The target is a RelE/ParE family toxin from a type II toxin-antitoxin system of Mesorhizobium: MRRLIFAAQAETDLEAITEHIAKDNPFRAVTFLQELRSACFELRAMPERYSLIPRYQSSGIRRRVHDNYLIFFHVGTDTVEILHVLHGAMDYEQILFPGA

The starting design is a minibinder of 92 residues: SGKERKKLLEQIRRLLLLFKFKNRMNEAFAKGLEIVGQEHKAKLDKFKDSAVADYKKLLEEVEDEEEADRKAKEFEKKAAKAMDEFVEKLAQ

In silico complex, binder last:
């Protein structure tokens, strides 16, 4: 089973999401953070079952949907690296592929 | 209530601290493994898991938030140094 790595920006994303939810519902913020972490850890098994980003397949970046969020990750030889966790309504292509 | 809300917000903050510490220890483990090789993987895993368990216990036992932050930062520095020293010993 591959090791899971969180990029610095993915850590920031999870903190921002959790803090945003906690403004109105701190109990839900706790449970949602745990759900997102679990969804990320599940990617250690069979990570390639999740689709590459349309129009950017050559990047090797894959995505998994969890609720209204997209978990973006890259599958390495011995690792799965979580690159970002972003709301589906965001312009995530600009975030992932700036200046492309 | 106000007390319950404050307790939940403190829990969230401590969960985020634990999450980030686990990531730092996983990074240190990966770097150490490249140095010492697969022969020592079990020893590095045990060191990492023990450090994470101790950090989690610290976050659960210290009630005052300001004291918890101070102790967590101190623990983080000591754990990073201890991992580096452990890796160096295994590499000899």
């Amino acid at each position: 089973m591959r090791r899971l790595i969180f990029a610095a920006q993915a850590e920031t994303d999870l903190e921002a999401i959790t803090e945003h939810i906690a403004k109105d519902n701190p109990f839900r913020a706790v449970t949602f953070l745990q759900e997102l972490r679990s969804a990320c850890f599940e990617l250690r098994a069979m990570p390639e079952r999740y689709s590459l980003i349309p129009r950017y397949q050559s990047s090797g970046i894959r995505r998994r949907v969890h609720d209204n969020y997209l978990i973006f990750f890259h599958v390495g030889t011995d690792t799965v690296e979580i690159l970002h966790v972003l709301h589906g309504a965001m312009d995530y292509e600009q975030i992932l592929f700036p200046g492309a | 209530s106000g007390k319950e809300r404050k307790k939940l917000l403190e829990q969230i903050r401590r969960l985020l601290l634990l999450f980030k510490f686990k990531n730092r220890m996983n990074e240190a483990f990966a770097k150490g493994l490249e140095i010492v090789g697969q022969e020592h993987k079990a020893k590095l895993d045990k060191f990492k898991d023990s450090a994470v368990a101790d950090y989690k216990k610290l976050l659960e036992e210290v009630e005052d938030e300001e004291e918890a932050d101070r102790k967590a930062k101190e623990f983080e520095k000591k754990a990073a140094k201890a991992m580096d020293e452990f890796v160096e010993k295994l590499a000899q």

The site on the toxin combines a helical face with a neighbouring strand. The face offers nonpolar residues such as Pro26, Phe27, Val30 and Leu33 alongside the acidic Glu11 and Glu15, while the strand carries Arg3 to Phe6. Every structure and binding effect described here is computed, not measured. Each mutant is made from the best design so far, called the reference, and compared with it.

Is predicted binding worse or better with the binder's Arg5 changed to Met? Far worse. In the binder's first helix, Arg5 hydrogen-bonds to the backbone of target Lys23 and rests against target Pro26. The mutant has no reliably modelled pose, so its contacts are unknown, but a methionine side chain cannot donate that hydrogen bond.

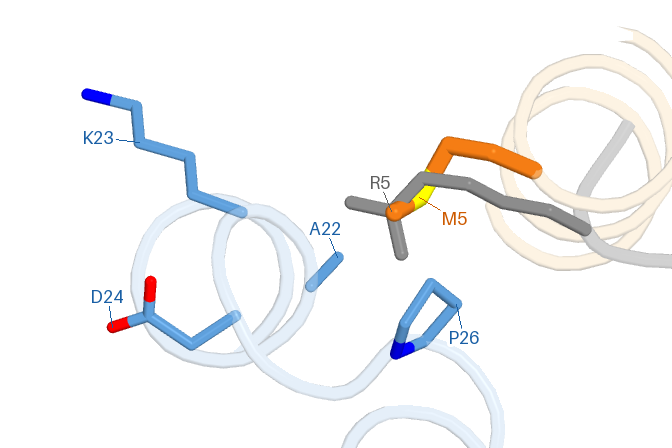
Binder Arg5 to Met, with the old side chain in gray, the new one in orange and target Ala22, Lys23, Asp24 and Pro26 in blue. Each close-up shows one of several predicted models, with close polar atoms joined by dashes; only those that persist from model to model count as bonds in the text.

Compare the binder's Asn23 to Trp mutant with the reference: which is predicted to bind more tightly? The reference, by a wide margin. Asn23, in the first helix, lies against target Phe6 and Glu11 and hydrogen-bonds to the latter. The mutant cannot be placed with confidence, perhaps because a bulky indole does not fit where a small amide does.

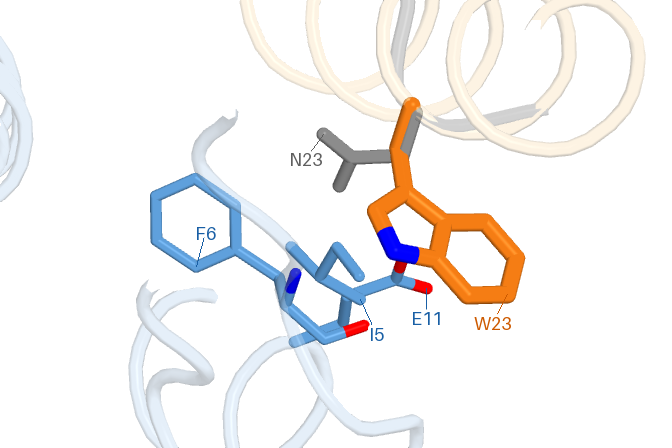
Binder Asn23 to Trp, laid onto the reference pose beside target Ile5, Phe6 and Glu11.

Is modelled binding stronger or weaker for the binder's Phe19 to Met mutant? Neither; it is about equal, so the reference stays. From the first helix, Phe19 touches target Phe6, Glu11, Leu14 and Arg37. Methionine keeps Leu14 and Arg37, while binder Lys20 picks up contact with target Glu11. A flexible nonpolar side chain seems an adequate substitute for the ring.

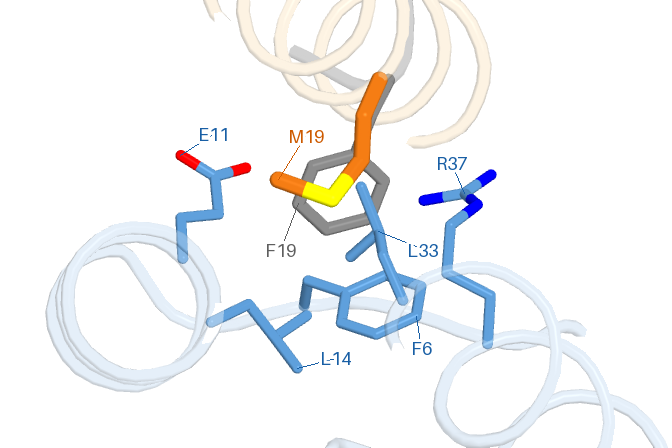
Binder Phe19 to Met, with target Phe6, Glu11, Leu14, Leu33 and Arg37.

Does changing the binder's Glu27 to Lys make predicted binding worse or better? Far better, and this mutant becomes the reference. Glu27, in the first helix, holds a negative charge near the target's equally negative Glu11. Lysine instead lies along target Ile5 and hydrogen-bonds to the backbone of target Phe6, as binder Asn23 now does too. Relief of repulsion and the new bonds to the strand probably outweigh the losses at target Glu11, which gives up its packing with binder Asn23 and its salt bridge with binder Arg24.

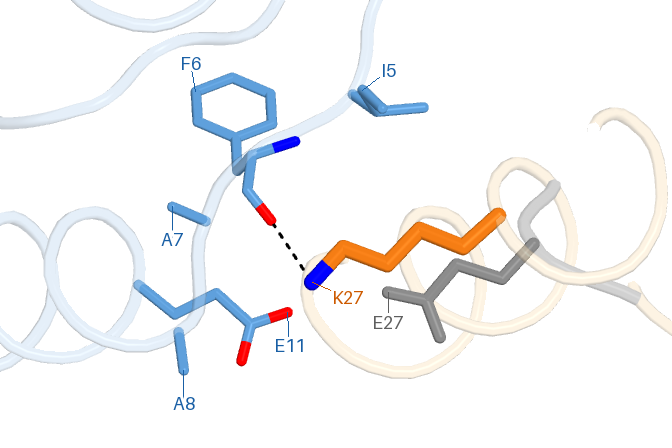
Binder Glu27 to Lys, with target Ile5, Phe6, Ala7, Ala8 and Glu11.

Which is expected to bind more tightly, the binder's Asp45 to Leu mutant or the reference? The reference. Position 45 is in the second helix, and at this stage neither side chain keeps a consistent contact with the target. The contacts do not explain the loss.

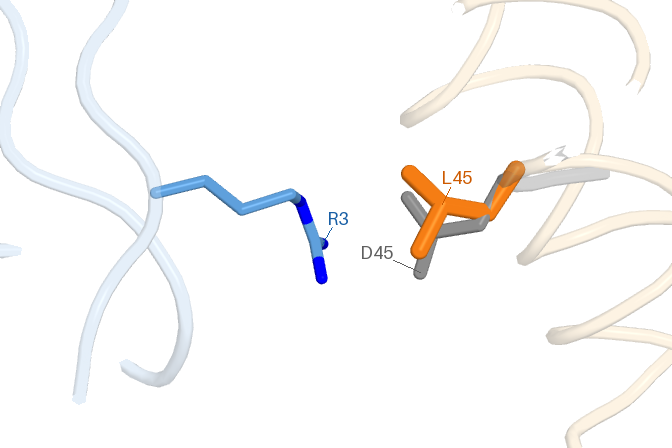
Binder Asp45 to Leu, with target Arg3.

Which word fits the predicted binding of the binder's Arg5 to His mutant, stronger or weaker? Weaker. In the current reference, Arg5 hydrogen-bonds to the backbone of both Ala22 and Lys23 on the target. Histidine still touches target Pro26 but makes neither bond, plausibly for lack of reach. The salt bridge from binder Arg24 to target Glu11 returns, apparently without making up the difference.

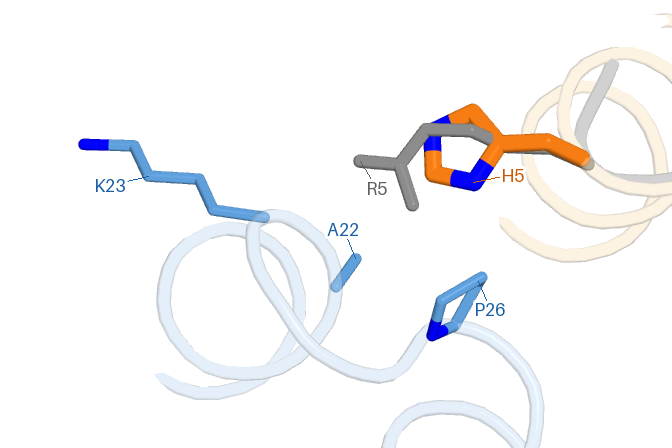
Binder Arg5 to His, with target Ala22, Lys23 and Pro26.

Is computed binding worse or better with the binder's Lys20 changed to His? Far worse. Lys20, in the first helix, forms a salt bridge with target Glu15. Histidine loses it and settles against target Glu11, as does binder Asn23. Being shorter and mostly uncharged, histidine is probably a poor partner for this acidic patch.

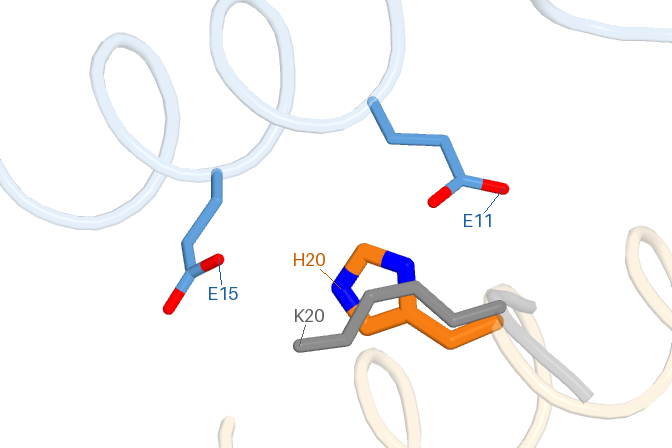
Binder Lys20 to His, with target Glu11 and Glu15.

Set the binder's Lys20 to Leu mutant beside the reference: which binds more tightly in the prediction? The reference, by far. Leucine has no charge to pair with target Glu15, and no dependable pose emerges for the mutant. This suggests that nonpolar bulk cannot stand in for lysine's charged tip.

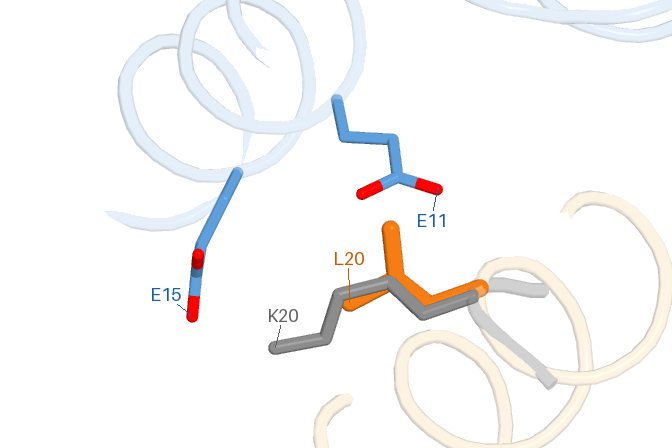
Binder Lys20 to Leu, laid onto the reference pose beside target Glu11 and Glu15.

Is predicted binding stronger or weaker for the binder's Phe19 to Tyr mutant? Neither; it is about equal, and phenylalanine stays. The ring trades target Phe6, Glu11 and Leu14 for target Leu33 and Arg37. Binder Leu16 loses its contact with target Leu33, but binder Asn23 gains packing against target Glu11, and binder Lys22 is no longer near the like charge of target Arg37. These shifts may roughly cancel.

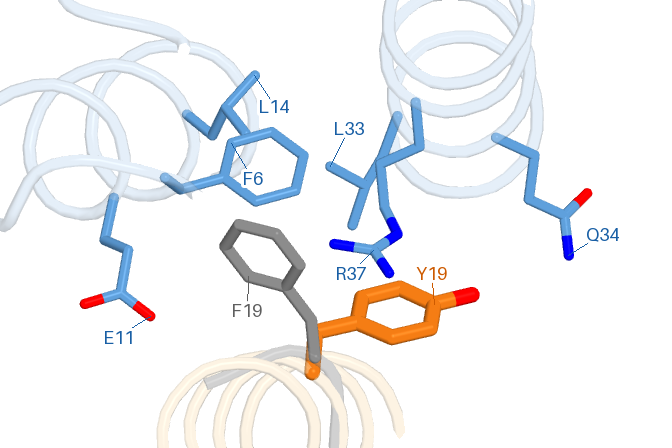
Binder Phe19 to Tyr, with target Phe6, Glu11, Leu14, Leu33, Gln34 and Arg37.

Is modelled binding worse or better with the binder's Leu8 changed to Tyr? Neither; it is essentially unchanged, and leucine stays. Both side chains reach from the first helix to target Pro26 and Phe27, and in the mutant binder Ile12 also touches target Thr18. There seems to be room for a ring, but little reward for it.

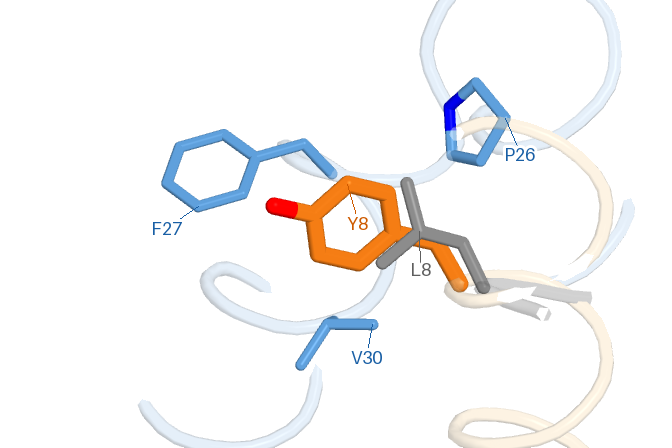
Binder Leu8 to Tyr, with target Pro26, Phe27 and Val30.

Compare the binder's Leu15 to Phe mutant with the reference: which is predicted to hold the target more tightly? The reference. Leu15, in the first helix, only grazes target Val30, Leu33 and Gln34. Phenylalanine presses against target Leu33, Gln34 and Arg37, and binder Arg24 regains its salt bridge with target Glu11. These gains leave the loss unexplained: more contact need not mean a better design.

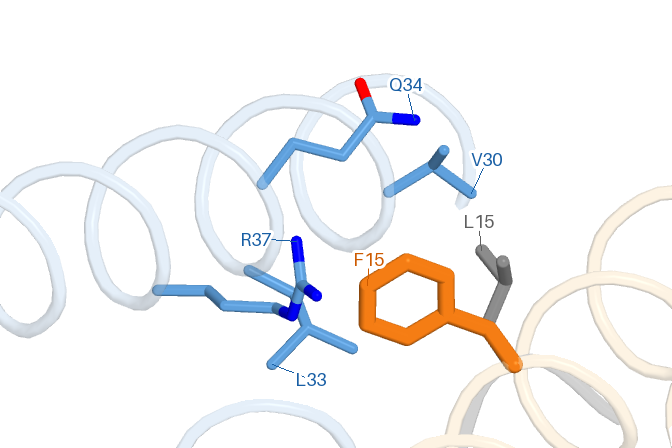
Binder Leu15 to Phe, with target Val30, Leu33, Gln34 and Arg37.

Stronger or weaker: what is expected of binding for the binder's Lys20 to Asn mutant? Much weaker, with no trustworthy pose. Asparagine is polar, but short and neutral, so it cannot replace the salt bridge to target Glu15. Together with histidine and leucine, it points to a need for a long, positively charged side chain here.

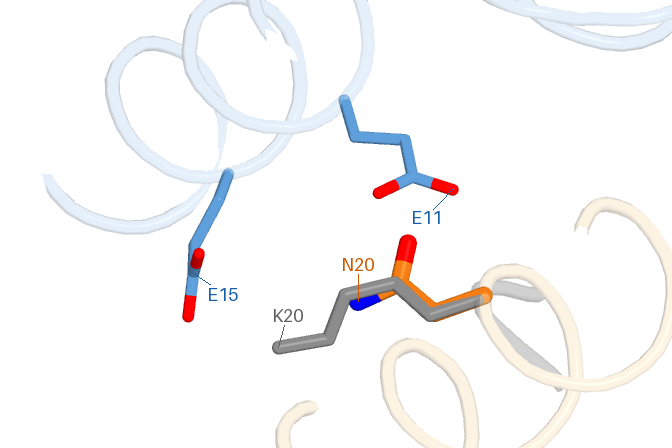
Binder Lys20 to Asn, laid onto the reference pose beside target Glu11 and Glu15.

Now that the binder carries Lys27, is predicted binding worse or better with its Arg5 changed to Met? Worse. This time the mutant can be placed, and methionine keeps the contact with target Pro26 while losing the backbone hydrogen bonds to target Ala22 and Lys23. Histidine shows the same pattern, so those bonds are probably arginine's advantage.

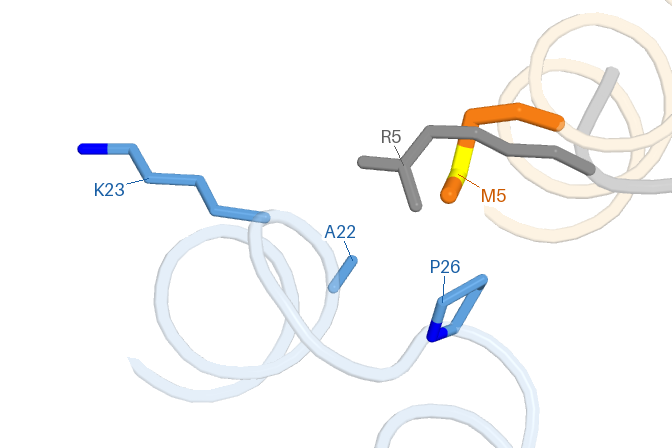
Binder Arg5 to Met, with target Ala22, Lys23 and Pro26.

Which is modelled to bind more tightly, the binder's Ile12 to Leu mutant or the reference? The mutant, which becomes the new reference. Ile12, in the first helix, meets target Pro26 and Val30, whereas leucine meets target Thr18, Ala29 and Val30. The two side chains are equal in size and both nonpolar, so the gain probably comes from shape, with leucine's branch sitting farther from the backbone.

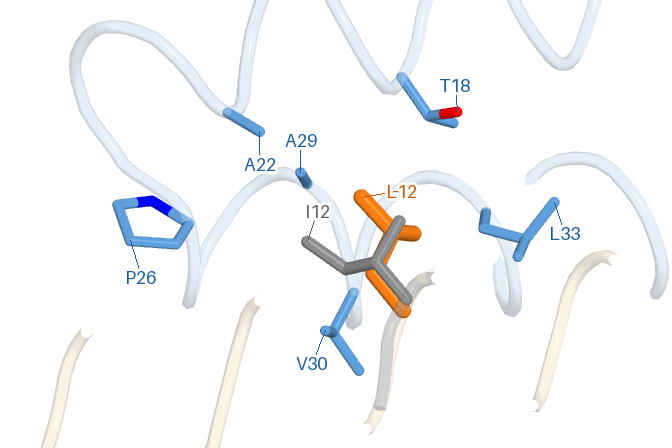
Binder Ile12 to Leu, with target Thr18, Ala22, Pro26, Ala29, Val30 and Leu33.

Is computed binding stronger or weaker for the binder's Lys48 to Val mutant? Stronger, and this mutation is carried forward too. Lys48, in the second helix, puts a positive charge near target Arg3, while valine packs against that arginine. Binder Asp49 now forms a salt bridge with Arg3, and target Asp78 gains packing from binder Leu33 and a salt bridge from binder Lys41. Removing the repulsion may let the second helix engage, although binder Leu12 and Leu16 lose touch with target Thr18 and Glu15, respectively.

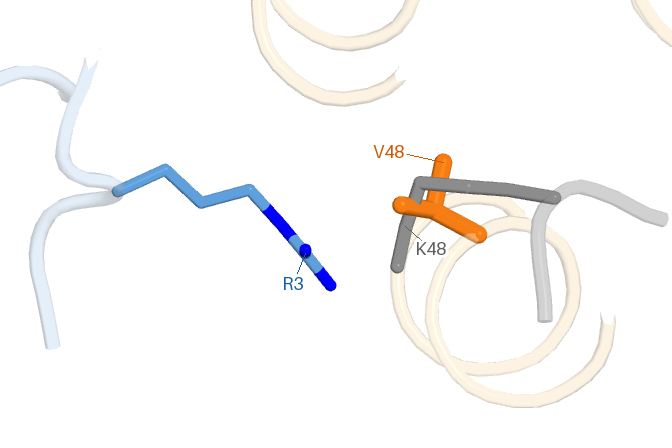
Binder Lys48 to Val, with target Arg3.

Is predicted binding worse or better with the binder's Asn26 changed to Gln? Worse. Asn26, in the first helix, packs against and hydrogen-bonds to target Arg3, and also bonds to the backbone of target Leu4. Glutamine keeps the Arg3 contacts but loses the backbone bond. Binder Leu33 and Lys41 also let go of target Asp78, and binder Val48 leaves target Arg3. The extra methylene may push this region out of register.

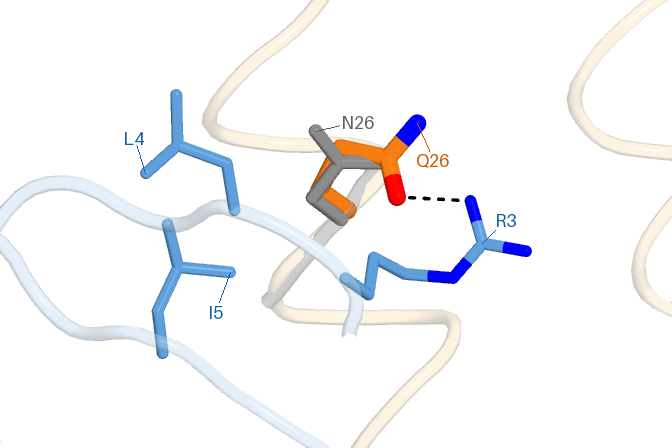
Binder Asn26 to Gln, with target Arg3, Leu4 and Ile5.

Compare the binder's Gln11 to His mutant with the reference: which is expected to bind more tightly? Neither; they look equivalent, and glutamine stays. Both side chains lean from the first helix onto target Val30, which may be all this position requires. An added contact between binder Arg5 and target Pro26 brings no evident benefit.

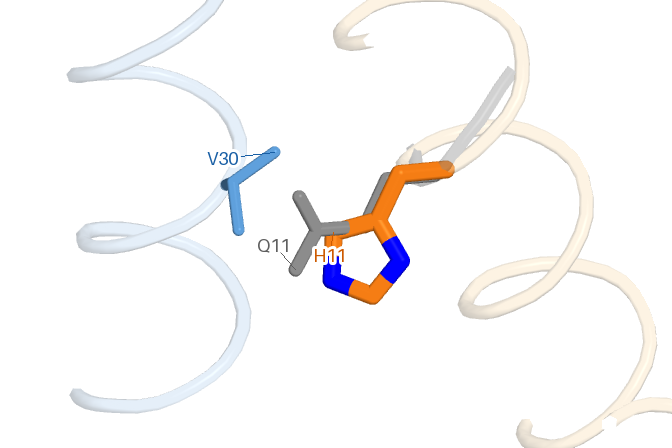
Binder Gln11 to His, with target Val30.

The best design overall combines Glu27 to Lys, Ile12 to Leu and Lys48 to Val. It has a confidently modelled interface and is predicted to bind far better than the start.

Its sequence is: SGKERKKLLEQLRRLLLLFKFKNRMNKAFAKGLEIVGQEHKAKLDKFVDSAVADYKKLLEEVEDEEEADRKAKEFEKKAAKAMDEFVEKLAQ

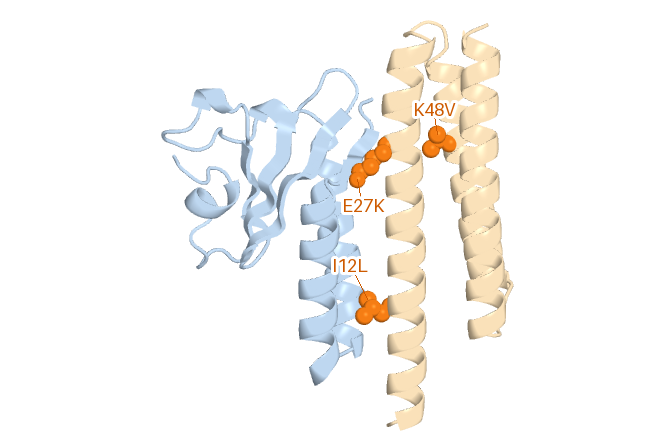
The whole final complex, with the target in pale blue, the binder in pale orange and the side chains that differ from the start as orange spheres.

What, then, does this target want from a binder? On its helical face, the predictions favor a nonpolar stripe of binder Leu8, Leu12, Leu15, Leu16 and Phe19. Leucine is preferred to isoleucine at position 12 and to phenylalanine at 15. Other binder positions are more forgiving: tyrosine at 8, histidine at 11 and methionine or tyrosine at 19 make little difference.

Around that stripe, the predictions favor polar side chains of particular length and charge: binder Arg5 for the backbone at target Lys23, binder Lys20 for target Glu15, and binder Asn23, Asn26 and Lys27 for the backbone of the target's strand. In the binder's second helix, they favor an uncharged Val48 against target Arg3, with the acidic Asp45 and Asp49 both forming salt bridges to that arginine in the final design. They disfavor like charges facing the target from binder positions 27 and 48, larger replacements for the asparagines at 23 and 26, and giving up the long, positive side chains at 5 and 20.